The starting design is an antibody Fv set against a DUF3892 domain-containing protein from Methanobacterium. All structures and outcomes here are predictions from a structural model, plausible but unverified by measurement.

Target sequence: MSKWADYCISAVRYNNTGNHIEKVQVCEDYGKTLGNFEEWLRSNVISSLDNNKTFVTILMNEGGSCSRGVDVHGVNVNGKKYIRTDEDQTTQDNLGDLPRF

Starting design: VH: EVQLVQSGAEVKKPGSSVKVSCKASGYNFKYLTISWVRQAPGQGLEWMGEITPIYGSTYYAQKFQGRVTITADESTSTAYMELSSLRSEDTAVYYCARAFPGYGSAIAYWGQGTLVTVSS VL: NFMLTQPHSVSESPGKTVTISCTRSSGDIRINPVQWYQQRPGSAPTTVIYRNNERPSGVPDRFSGSIDSSSNSASLTISGLKTEDEADYYCQSQDNRFDSLVFGGGTKLTVL

Computed backbone of the complex, before any changes:
Amino acid sequence: MSKWADYCISAVRYNNTGNHIEKVQVCEDYGKTLGNFEEWLRSNVISSLDNNKTFVTILMNEGGSCSRGVDVHGVNVNGKKYIRTDEDQTTQDNLGDLPRF
Amino acid sequence: EVQLVQSGAEVKKPGSSVKVSCKASGYNFKYLTISWVRQAPGQGLEWMGEITPIYGSTYYAQKFQGRVTITADESTSTAYMELSSLRSEDTAVYYCARAFPGYGSAIAYWGQGTLVTVSS
Amino acid sequence: NFMLTQPHSVSESPGKTVTISCTRSSGDIRINPVQWYQQRPGSAPTTVIYRNNERPSGVPDRFSGSIDSSSNSASLTISGLKTEDEADYYCQSQDNRFDSLVFGGGTKLTVL
């Protein structure tokens, strides 16, 4: 399989107000294989996005394989950066309905 | 074929605990979220909590925090929900429910339900 | 948690179209995808719509879902009503603040 992105996100934990991501489960995408999943802080994701690294979400399939989800990108709203998978200009992070951890 | 088969009906006294099982088959158990949802007689659906086995993570509704424990046994592909300090208002049908792949907030499959009756 | 408010009951004749609303009390309805479940008497629920407007395999295309951001609500629309559609319908979404799922109060659909 071809590489989907530099990194894949499989799960999300929101902060106590629900408007920011606290942590994500991330692995490196090697194309034919994926690296080990690690916990990344929001700041790590933002920093990587700012350094032009690409992220996608991934879906863990029923059989234990995975498939490509959607692109993850940074959105600047009123001088602040947010982590999104959609086009909305709301002032909060949103990785959709990924599993929580 | 995905199946969620729950343990049988139970009658409990107030102050006791109940542990309902949910045996999953037809998919790789560790990857997908299982929620527990209850329904009191004549009432609506009420989410209790969830577990995602691969991450070892659990979340509980505020109402049940401190009384509910949700666990999973990967070796038997079985999820459990234990509710303690039972009261008469805990009389309900308890469902286990499995999420869609990659969409943890959306339920794809429901167990048959387990009636728990709490009476003195 | 935010609340999801549904009408208690709706009724409509066979062959007609009904819409069941689901209004979110706080936070933007667009943030968390909305699911819809059907529950016939004596049965476990089944999923008829997920992610706002997606149908699981086997659900007829006369079931559709939509979002209205101006009223902060979701809607389930059932066209070509059949007597077998008589059931309770629940909307549901995720509350990120509490890492929980929230169900609406349910709507009893009567087909007369």
């Amino acid at each position: 399989m071809s590489k989907w992105a530099d990194y894949c996100i499989s799960a999300v934990r929101y902060n106590n107000t629900g408007n920011h991501i606290e942590k994500v489960q991330v692995c490196e995408d090697y194309g034919k294989t994926l690296g080990n999943f690690e916990e990344w802080l929001r700041s790590n994701v933002i920093s990587s996005l700012d350094n032009n690294k690409t992220f996608v979400t991934i879906l863990m399939n029923e059989g234990g394989s995975c498939s490509r989800g959607v692109d993850v990108h940074g959105v600047n709203v009123n001088g602040k950066k947010y982590i999104r998978t959609d086009e909305d200009q709301t002032t909060q992070d949103n990785l959709g309905d990924l599993p929580r951890f | 074929e995905v199946q969620l088969v729950q343990s049988g009906a139970e009658v409990k006294k107030p102050g006791s605990s109940v542990k309902v099982s949910c045996k999953a088959s037809g998919y790789n158990f560790k990857y997908l979220t299982i929620s527990w949802v209850r329904q009191a007689p004549g009432q609506g659906l009420e989410w209790m909590g969830e577990i995602t086995p691969i991450y070892g993570s659990t979340y509980y509704a505020q109402k049940f925090q401190g009384r509910v424990t949700i666990t999973a046994d990967e070796s038997t592909s079985t999820a459990y929900m234990e509710l303690s300090s039972l009261r008469s208002e805990d009389t309900a049908v308890y469902y286990c429910a499995r999420a869609f792949p990659g969409y943890g907030s959306a339920i794809a499959y429901w167990g048959q339900g387990t009636l728990v009756t709490v009476s003195s | 948690n935010f609340m999801l408010t549904q009408p208690h009951s709706v009724s409509e004749s066979p062959g007609k179209t009904v819409t069941i609303s689901c209004t979110r009390s706080s936070g933007d309805i667009r943030i968390n995808p909305v699911q819809w479940y059907q529950q016939r008497p004596g049965s476990a629920p089944t999923t008829v719509i997920y992610r706002n407007n997606e149908r699981p395999s086997g659900v007829p295309d006369r079931f559709s879902g939509s979002i209205d951001s101006s009223s902060n609500s979701a809607s389930l629309t059932i066209s070509g009503l059949k007597t077998e559609d008589e059931a309770d319908y629940y909307c549901q979404s995720q509350d990120n603040r509490f890492d929980s799922l929230v169900f609406g109060g349910g709507t009893k659909l009567t087909v007369l």

Numbering is sequential along each chain. Heavy Tyr27, Asn28, Leu32, Arg98 and Pro101 surround target Glu62, while heavy Tyr103 and Gly104 meet target Asp97. CDR-H2 covers the target's C-terminal Arg100 and Phe101 and nearby strand residues. CDR-L1 reaches target Asn94, and CDR-L3 touches both target Arg100 and the stretch from Tyr14 to Gly18.

## Light Arg97 to serine

Serine in place of light Arg97 is predicted to yield a tighter binder. Like the arginine, it rests against target Thr17, and its backbone adds a hydrogen bond to target Arg100. Light Asn96 and Ser100 also gain hydrogen bonds to that arginine, while light Gln94 and Asp99 lose contacts with it. A small, neutral residue may let CDR-L3 settle better around the target's positive charge. This variant becomes the parent.

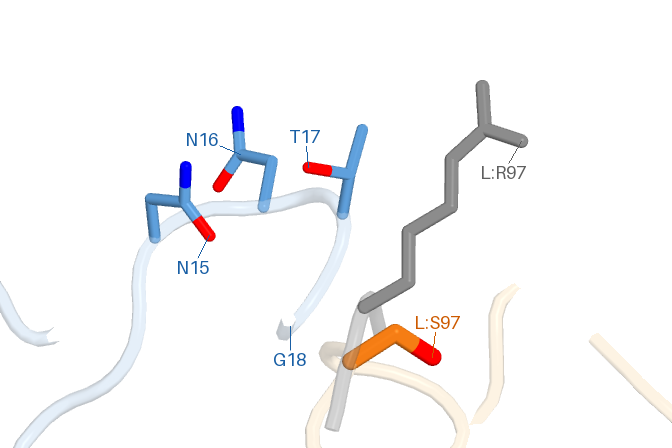
Serine (orange) in place of light Arg97 (gray), with target Asn15 to Gly18 in blue. Dashes in these pictures mark polar contacts in a single prediction; some don't hold up in repeat predictions, and the text doesn't count them.

## Heavy Asn28 to isoleucine, light Ser97 to arginine

Carrying isoleucine in place of heavy Asn28 and arginine in place of light Ser97, the binder is greatly impaired in predicted binding. In the parent, these positions make backbone hydrogen bonds to target Glu62 and Arg100, respectively. The variant cannot be placed reliably on the target. Undoing the helpful serine probably contributes, but the two effects are not separated.

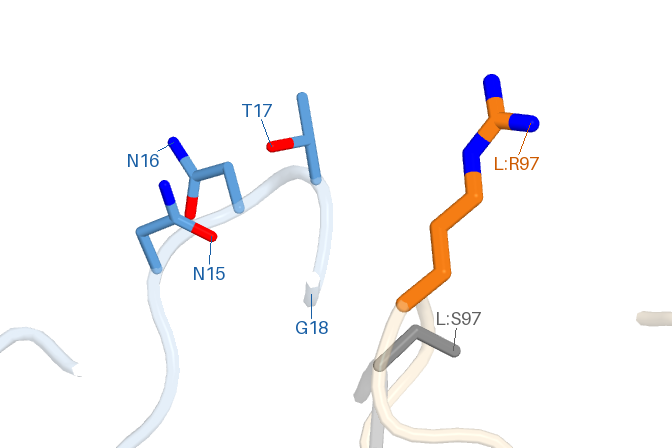
Arginine in place of light Ser97, beside target Asn15 to Gly18.

## Light Pro33 to histidine

Histidine in place of light Pro33 is modelled as a strongly affinity-reducing change. This CDR-L1 proline only grazes target Asp97, yet without it no dependable complex emerges. Its rigid ring may shape the loop, or histidine may be too bulky.

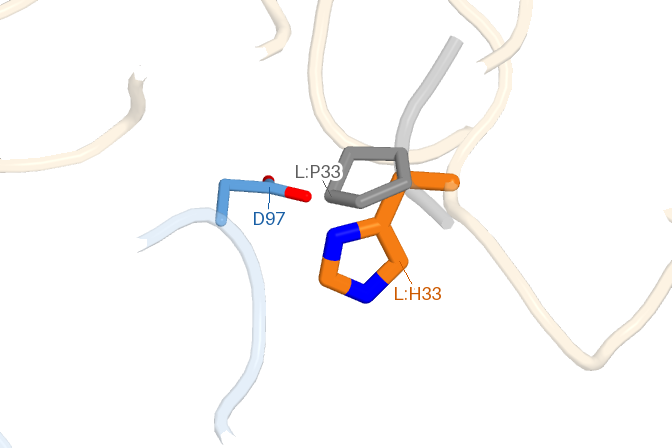
Histidine in place of light Pro33, near target Asp97.

## Light Ile31 to aspartate

Aspartate in place of light Ile31 is highly unfavorable for predicted binding. The isoleucine hydrogen-bonds to target Asn94 through its backbone, whereas the variant's placement is uncertain. Aspartate could offer the same backbone bond, so the cost plausibly comes from exchanging a hydrophobic side chain for a charged one.

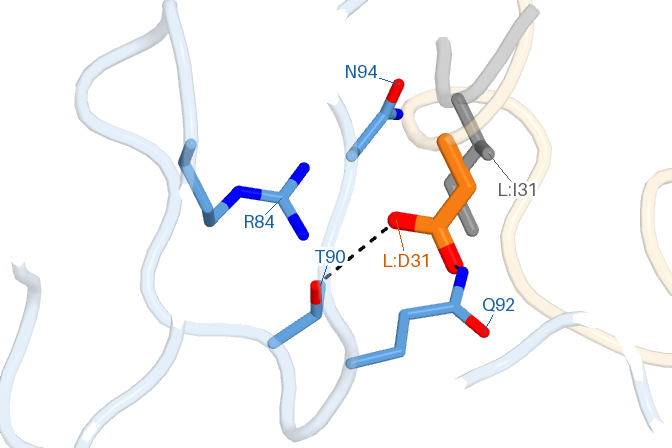
Aspartate in place of light Ile31, with target Arg84, Thr90, Gln92 and Asn94.

## Heavy Tyr59 to isoleucine

Isoleucine in place of heavy Tyr59 is expected to yield a much looser binder. This CDR-H2 tyrosine lies against target Arg100 and Phe101 and hydrogen-bonds to the latter's backbone. The variant finds no convincing fit, perhaps because isoleucine supplies neither a flat ring nor a hydroxyl.

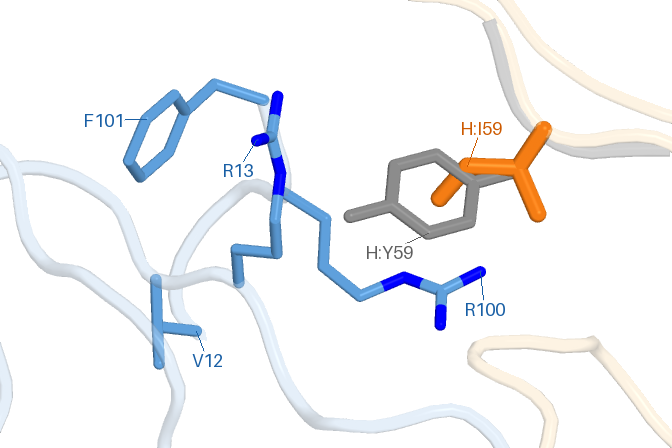
Isoleucine in place of heavy Tyr59, overlaid on the parent's pose, with target Val12, Arg13, Arg100 and Phe101.

## Heavy Arg98 to tyrosine

With tyrosine in place of heavy Arg98, computed binding is severely impaired relative to the parent. The CDR-H3 arginine presses against target Glu62 and forms a salt bridge with it. Tyrosine cannot balance that negative charge, which may be why the variant has no well-defined binding mode.

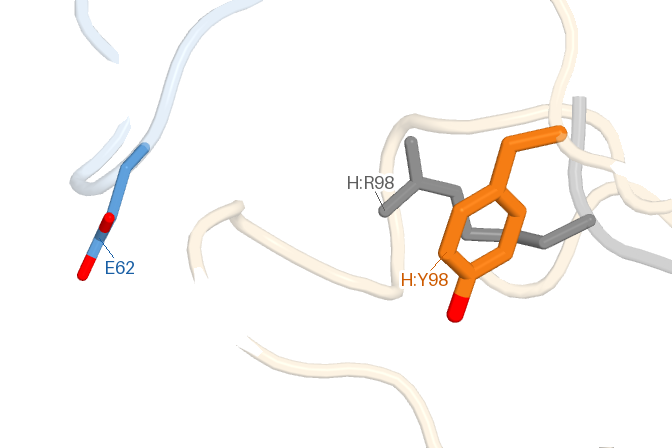
Tyrosine in place of heavy Arg98, beside target Glu62.

## Heavy Tyr59 to phenylalanine

Phenylalanine in place of heavy Tyr59 is a change that sharply reduces predicted affinity. It keeps the ring that meets target Arg100 and Phe101 in the parent, yet gives no reliable complex. Both replacements tried here lack the hydroxyl, suggesting that the hydrogen bond to the target Phe101 backbone matters.

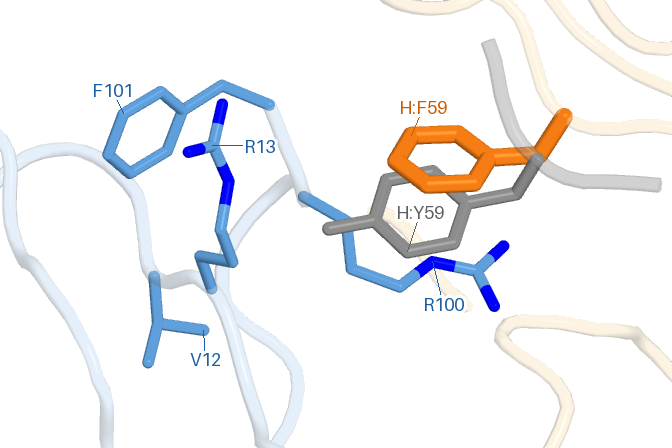
Phenylalanine in place of heavy Tyr59, with target Val12, Arg13, Arg100 and Phe101.

## Light Gln94 to arginine

Arginine in place of light Gln94 is favorable for modelled binding. The glutamine only brushes target Gly96 and Arg100; the arginine lies against Arg100 despite their shared charge. Light Ser97 and Phe98 gain hydrogen bonds to the backbone of target Asn16. At target Arg100, light Asn96 trades a backbone hydrogen bond for a side-chain one, and light Ser97 and Ser100 lose theirs. The added packing and the hold on target Asn16 may outweigh the repulsion. This variant becomes the parent.

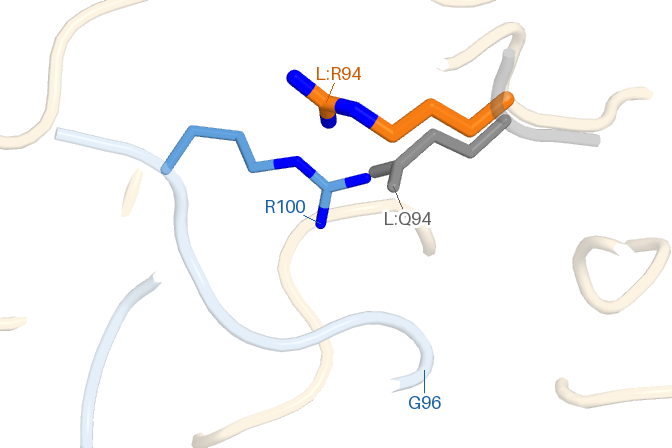
Arginine in place of light Gln94, with target Gly96 and Arg100.

## Light Phe98 to glutamine

Glutamine in place of light Phe98 is predicted to yield a looser binder. Phenylalanine leans on target Asn16, and their backbones share a hydrogen bond. Glutamine makes no lasting target contact, and the bond from light Ser97 to target Asn16 also disappears. The ring may help position this part of the loop.

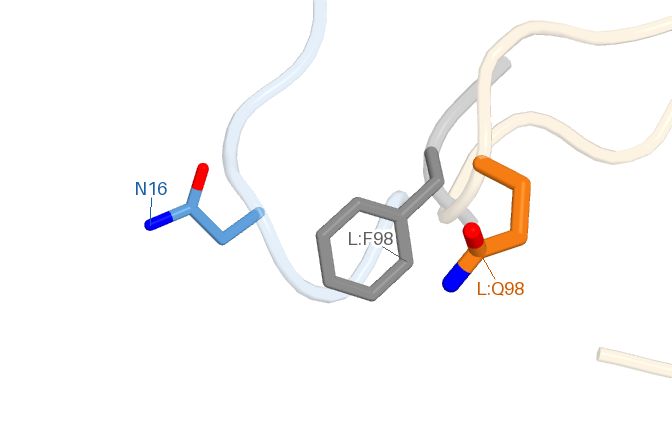
Glutamine in place of light Phe98, near target Asn16.

## Light Phe98 to leucine

Carrying leucine in place of light Phe98, the binder is impaired in computed binding. The same contacts with target Asn16 vanish, as does the packing of heavy Leu32 against target Glu62. Since polar and aliphatic replacements both fall short, aromatic size or shape seems to matter beyond hydrophobicity.

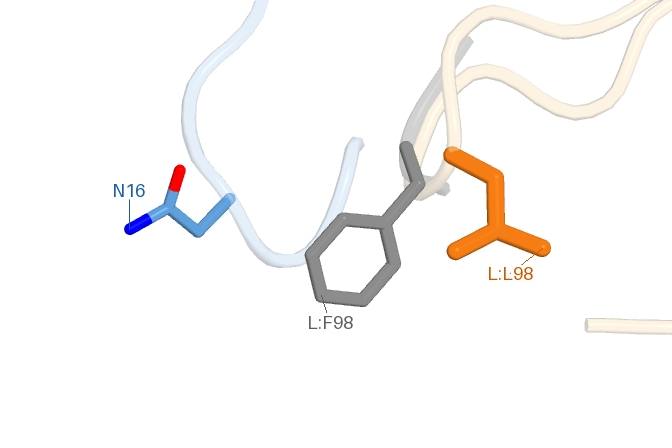
Leucine in place of light Phe98, near target Asn16.

## Heavy Asn28 to isoleucine, heavy Tyr31 to leucine

Isoleucine in place of heavy Asn28, together with leucine in place of heavy Tyr31, is modelled as affinity-enhancing. Isoleucine keeps the backbone hydrogen bond with target Glu62 and adds packing against Gly63. Leucine merely skims the target's Met60 to Gly64 turn, whose ends the tyrosine rests on in the parent. The pair may fit this turn better, though neither change can be credited alone. Both are carried into the new parent.

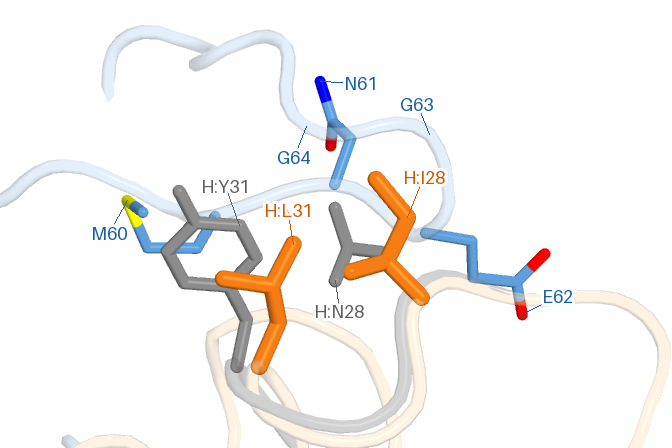
Isoleucine in place of heavy Asn28 and leucine in place of heavy Tyr31, along target Met60 to Gly64.

## Light Asn53 to aspartate, light Asp99 to glycine

Aspartate in place of light Asn53, with glycine in place of light Asp99, is unfavorable for predicted binding. Light position 53 has no stable target contact either way. Glycine gives up the packing and salt bridge that light Asp99 now makes with target Arg100. Light Phe98 also loses its bond to target Asn16, although light Ile31 gains contact with target Gln92. The missing charge pair and a more flexible loop are likely, but unisolated, causes.

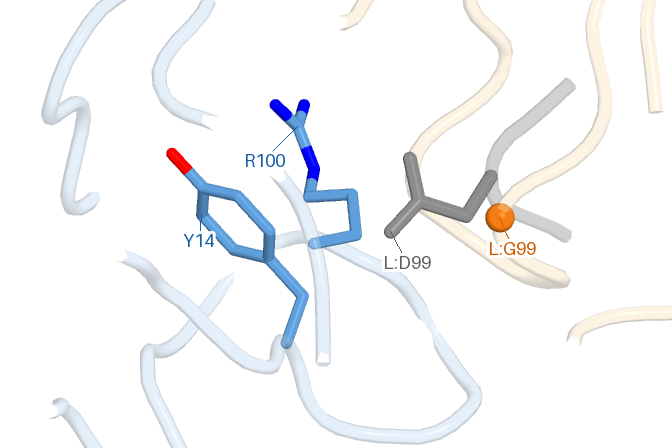
Glycine in place of light Asp99, with target Tyr14 and Arg100.

## Heavy Ile28 to leucine, light Ser97 to arginine

Leucine in place of heavy Ile28 and arginine in place of light Ser97 are expected to yield a far looser binder. Both retain their predecessors' contacts, leucine with target Glu62 and Gly63, arginine with target Thr17. Elsewhere, light Arg30 gains a salt bridge to target Asp88 and light Ile31 meets target Gln92, while heavy Leu32 leaves target Glu62 and light Phe98 loses its bond to target Asn16. The earlier comparison at light 97 casts suspicion on arginine, but leucine may contribute.

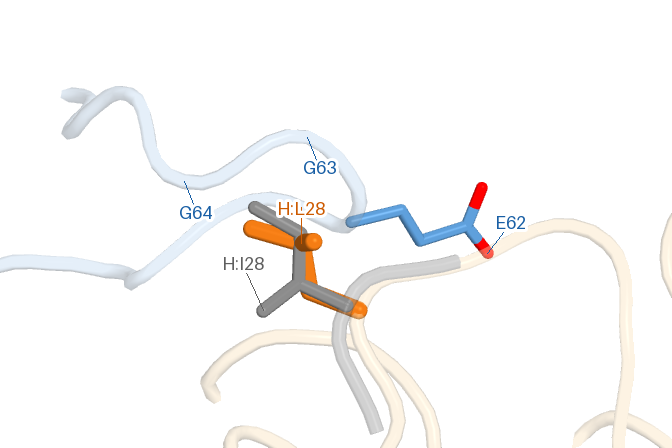
Leucine in place of heavy Ile28, beside target Glu62, Gly63 and Gly64.

## Heavy Tyr103 to asparagine, light Asp99 to tyrosine

With asparagine in place of heavy Tyr103 and tyrosine in place of light Asp99, modelled binding is greatly impaired. Asparagine stays against target Asp97 and adds a hydrogen bond to it, but loses target Leu59. The new tyrosine still touches target Arg100, exchanging the salt bridge for a hydrogen bond to the target Tyr14 backbone. Again light Ile31 gains target Gln92 and light Phe98 loses its bond to target Asn16. The added contacts apparently cannot repay these losses, and either change could dominate.

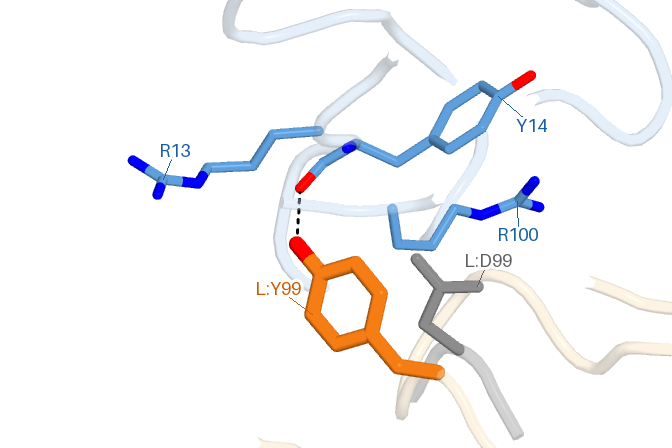
Tyrosine in place of light Asp99, with target Arg13, Tyr14 and Arg100.

## Heavy Tyr55 to threonine

Threonine in place of heavy Tyr55 is computed to be a strongly affinity-reducing change. The tyrosine hydrogen-bonds to target Ser10 and nestles against target Ala11, Gln25 and Phe101. The variant has no trustworthy placement; threonine retains a hydroxyl but is probably too short to span this patch.

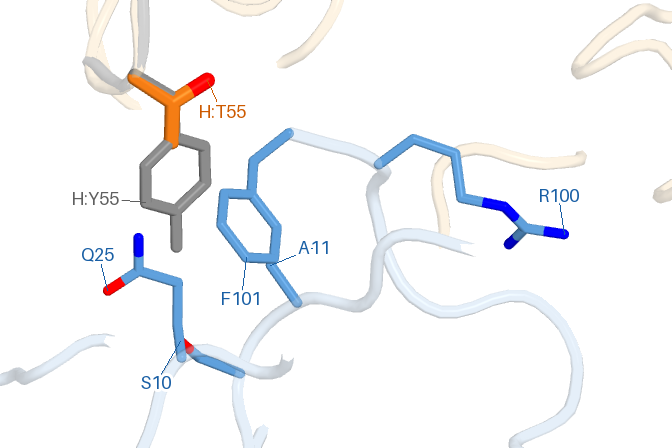
Threonine in place of heavy Tyr55, overlaid on the parent's pose, with target Ser10, Ala11, Gln25 and Phe101.

## Heavy Ser105 to lysine

Lysine in place of heavy Ser105 is very unfavorable for predicted binding. The serine lightly touches target Asp97 and Arg100, and with lysine no clear bound arrangement emerges. A long, positive side chain may crowd this spot or repel the target's arginine.

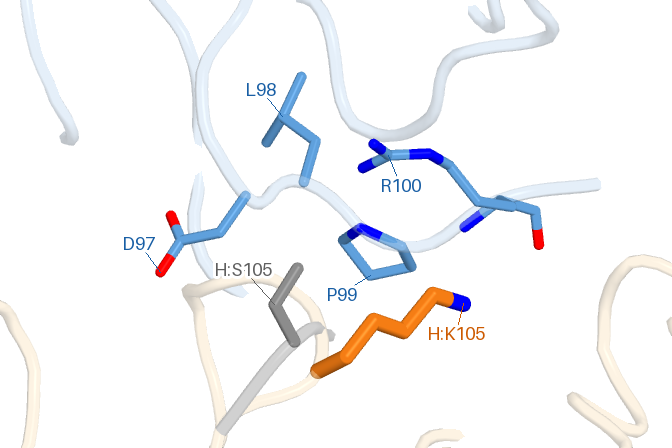
Lysine in place of heavy Ser105, overlaid on the parent's pose, with target Asp97 to Arg100.

## What this target favors

The best design combines heavy Ile28 and Leu31 with light Arg94 and Ser97, and is predicted to bind far better than the start.

Final design: VH: EVQLVQSGAEVKKPGSSVKVSCKASGYIFKLLTISWVRQAPGQGLEWMGEITPIYGSTYYAQKFQGRVTITADESTSTAYMELSSLRSEDTAVYYCARAFPGYGSAIAYWGQGTLVTVSS VL: NFMLTQPHSVSESPGKTVTISCTRSSGDIRINPVQWYQQRPGSAPTTVIYRNNERPSGVPDRFSGSIDSSSNSASLTISGLKTEDEADYYCQSRDNSFDSLVFGGGTKLTVL

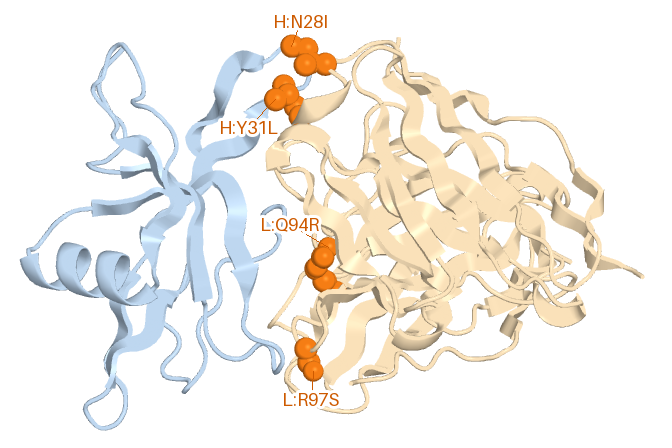
The final complex, with the target pale blue, the binder pale orange and side chains that differ from the start as orange spheres.

On the heavy chain, the predictions favor arginine at 98 to pair with target Glu62, and tyrosines at 55 and 59 to supply rings and hydroxyls around target Phe101. Heavy Ile28 and Leu31 are favored as a pair. Heavy Tyr103, against target Leu59 and Asp97, seems worth keeping, though it is never changed alone.

On the light chain, they favor a CDR-L3 that engages both target Arg100 and Asn16: arginine at 94, a small serine at 97, aromatic phenylalanine at 98 and probably an acidic residue at 99. Losing the backbone bond to target Asn16 repeatedly accompanies weaker predicted binding, even when contacts appear elsewhere.

The predictions argue against long, positive side chains at light 97 or heavy 105, aspartate in place of light Ile31 and histidine in place of light Pro33. Even where a residue hardly meets the target, they give no reason to assume it can be replaced freely.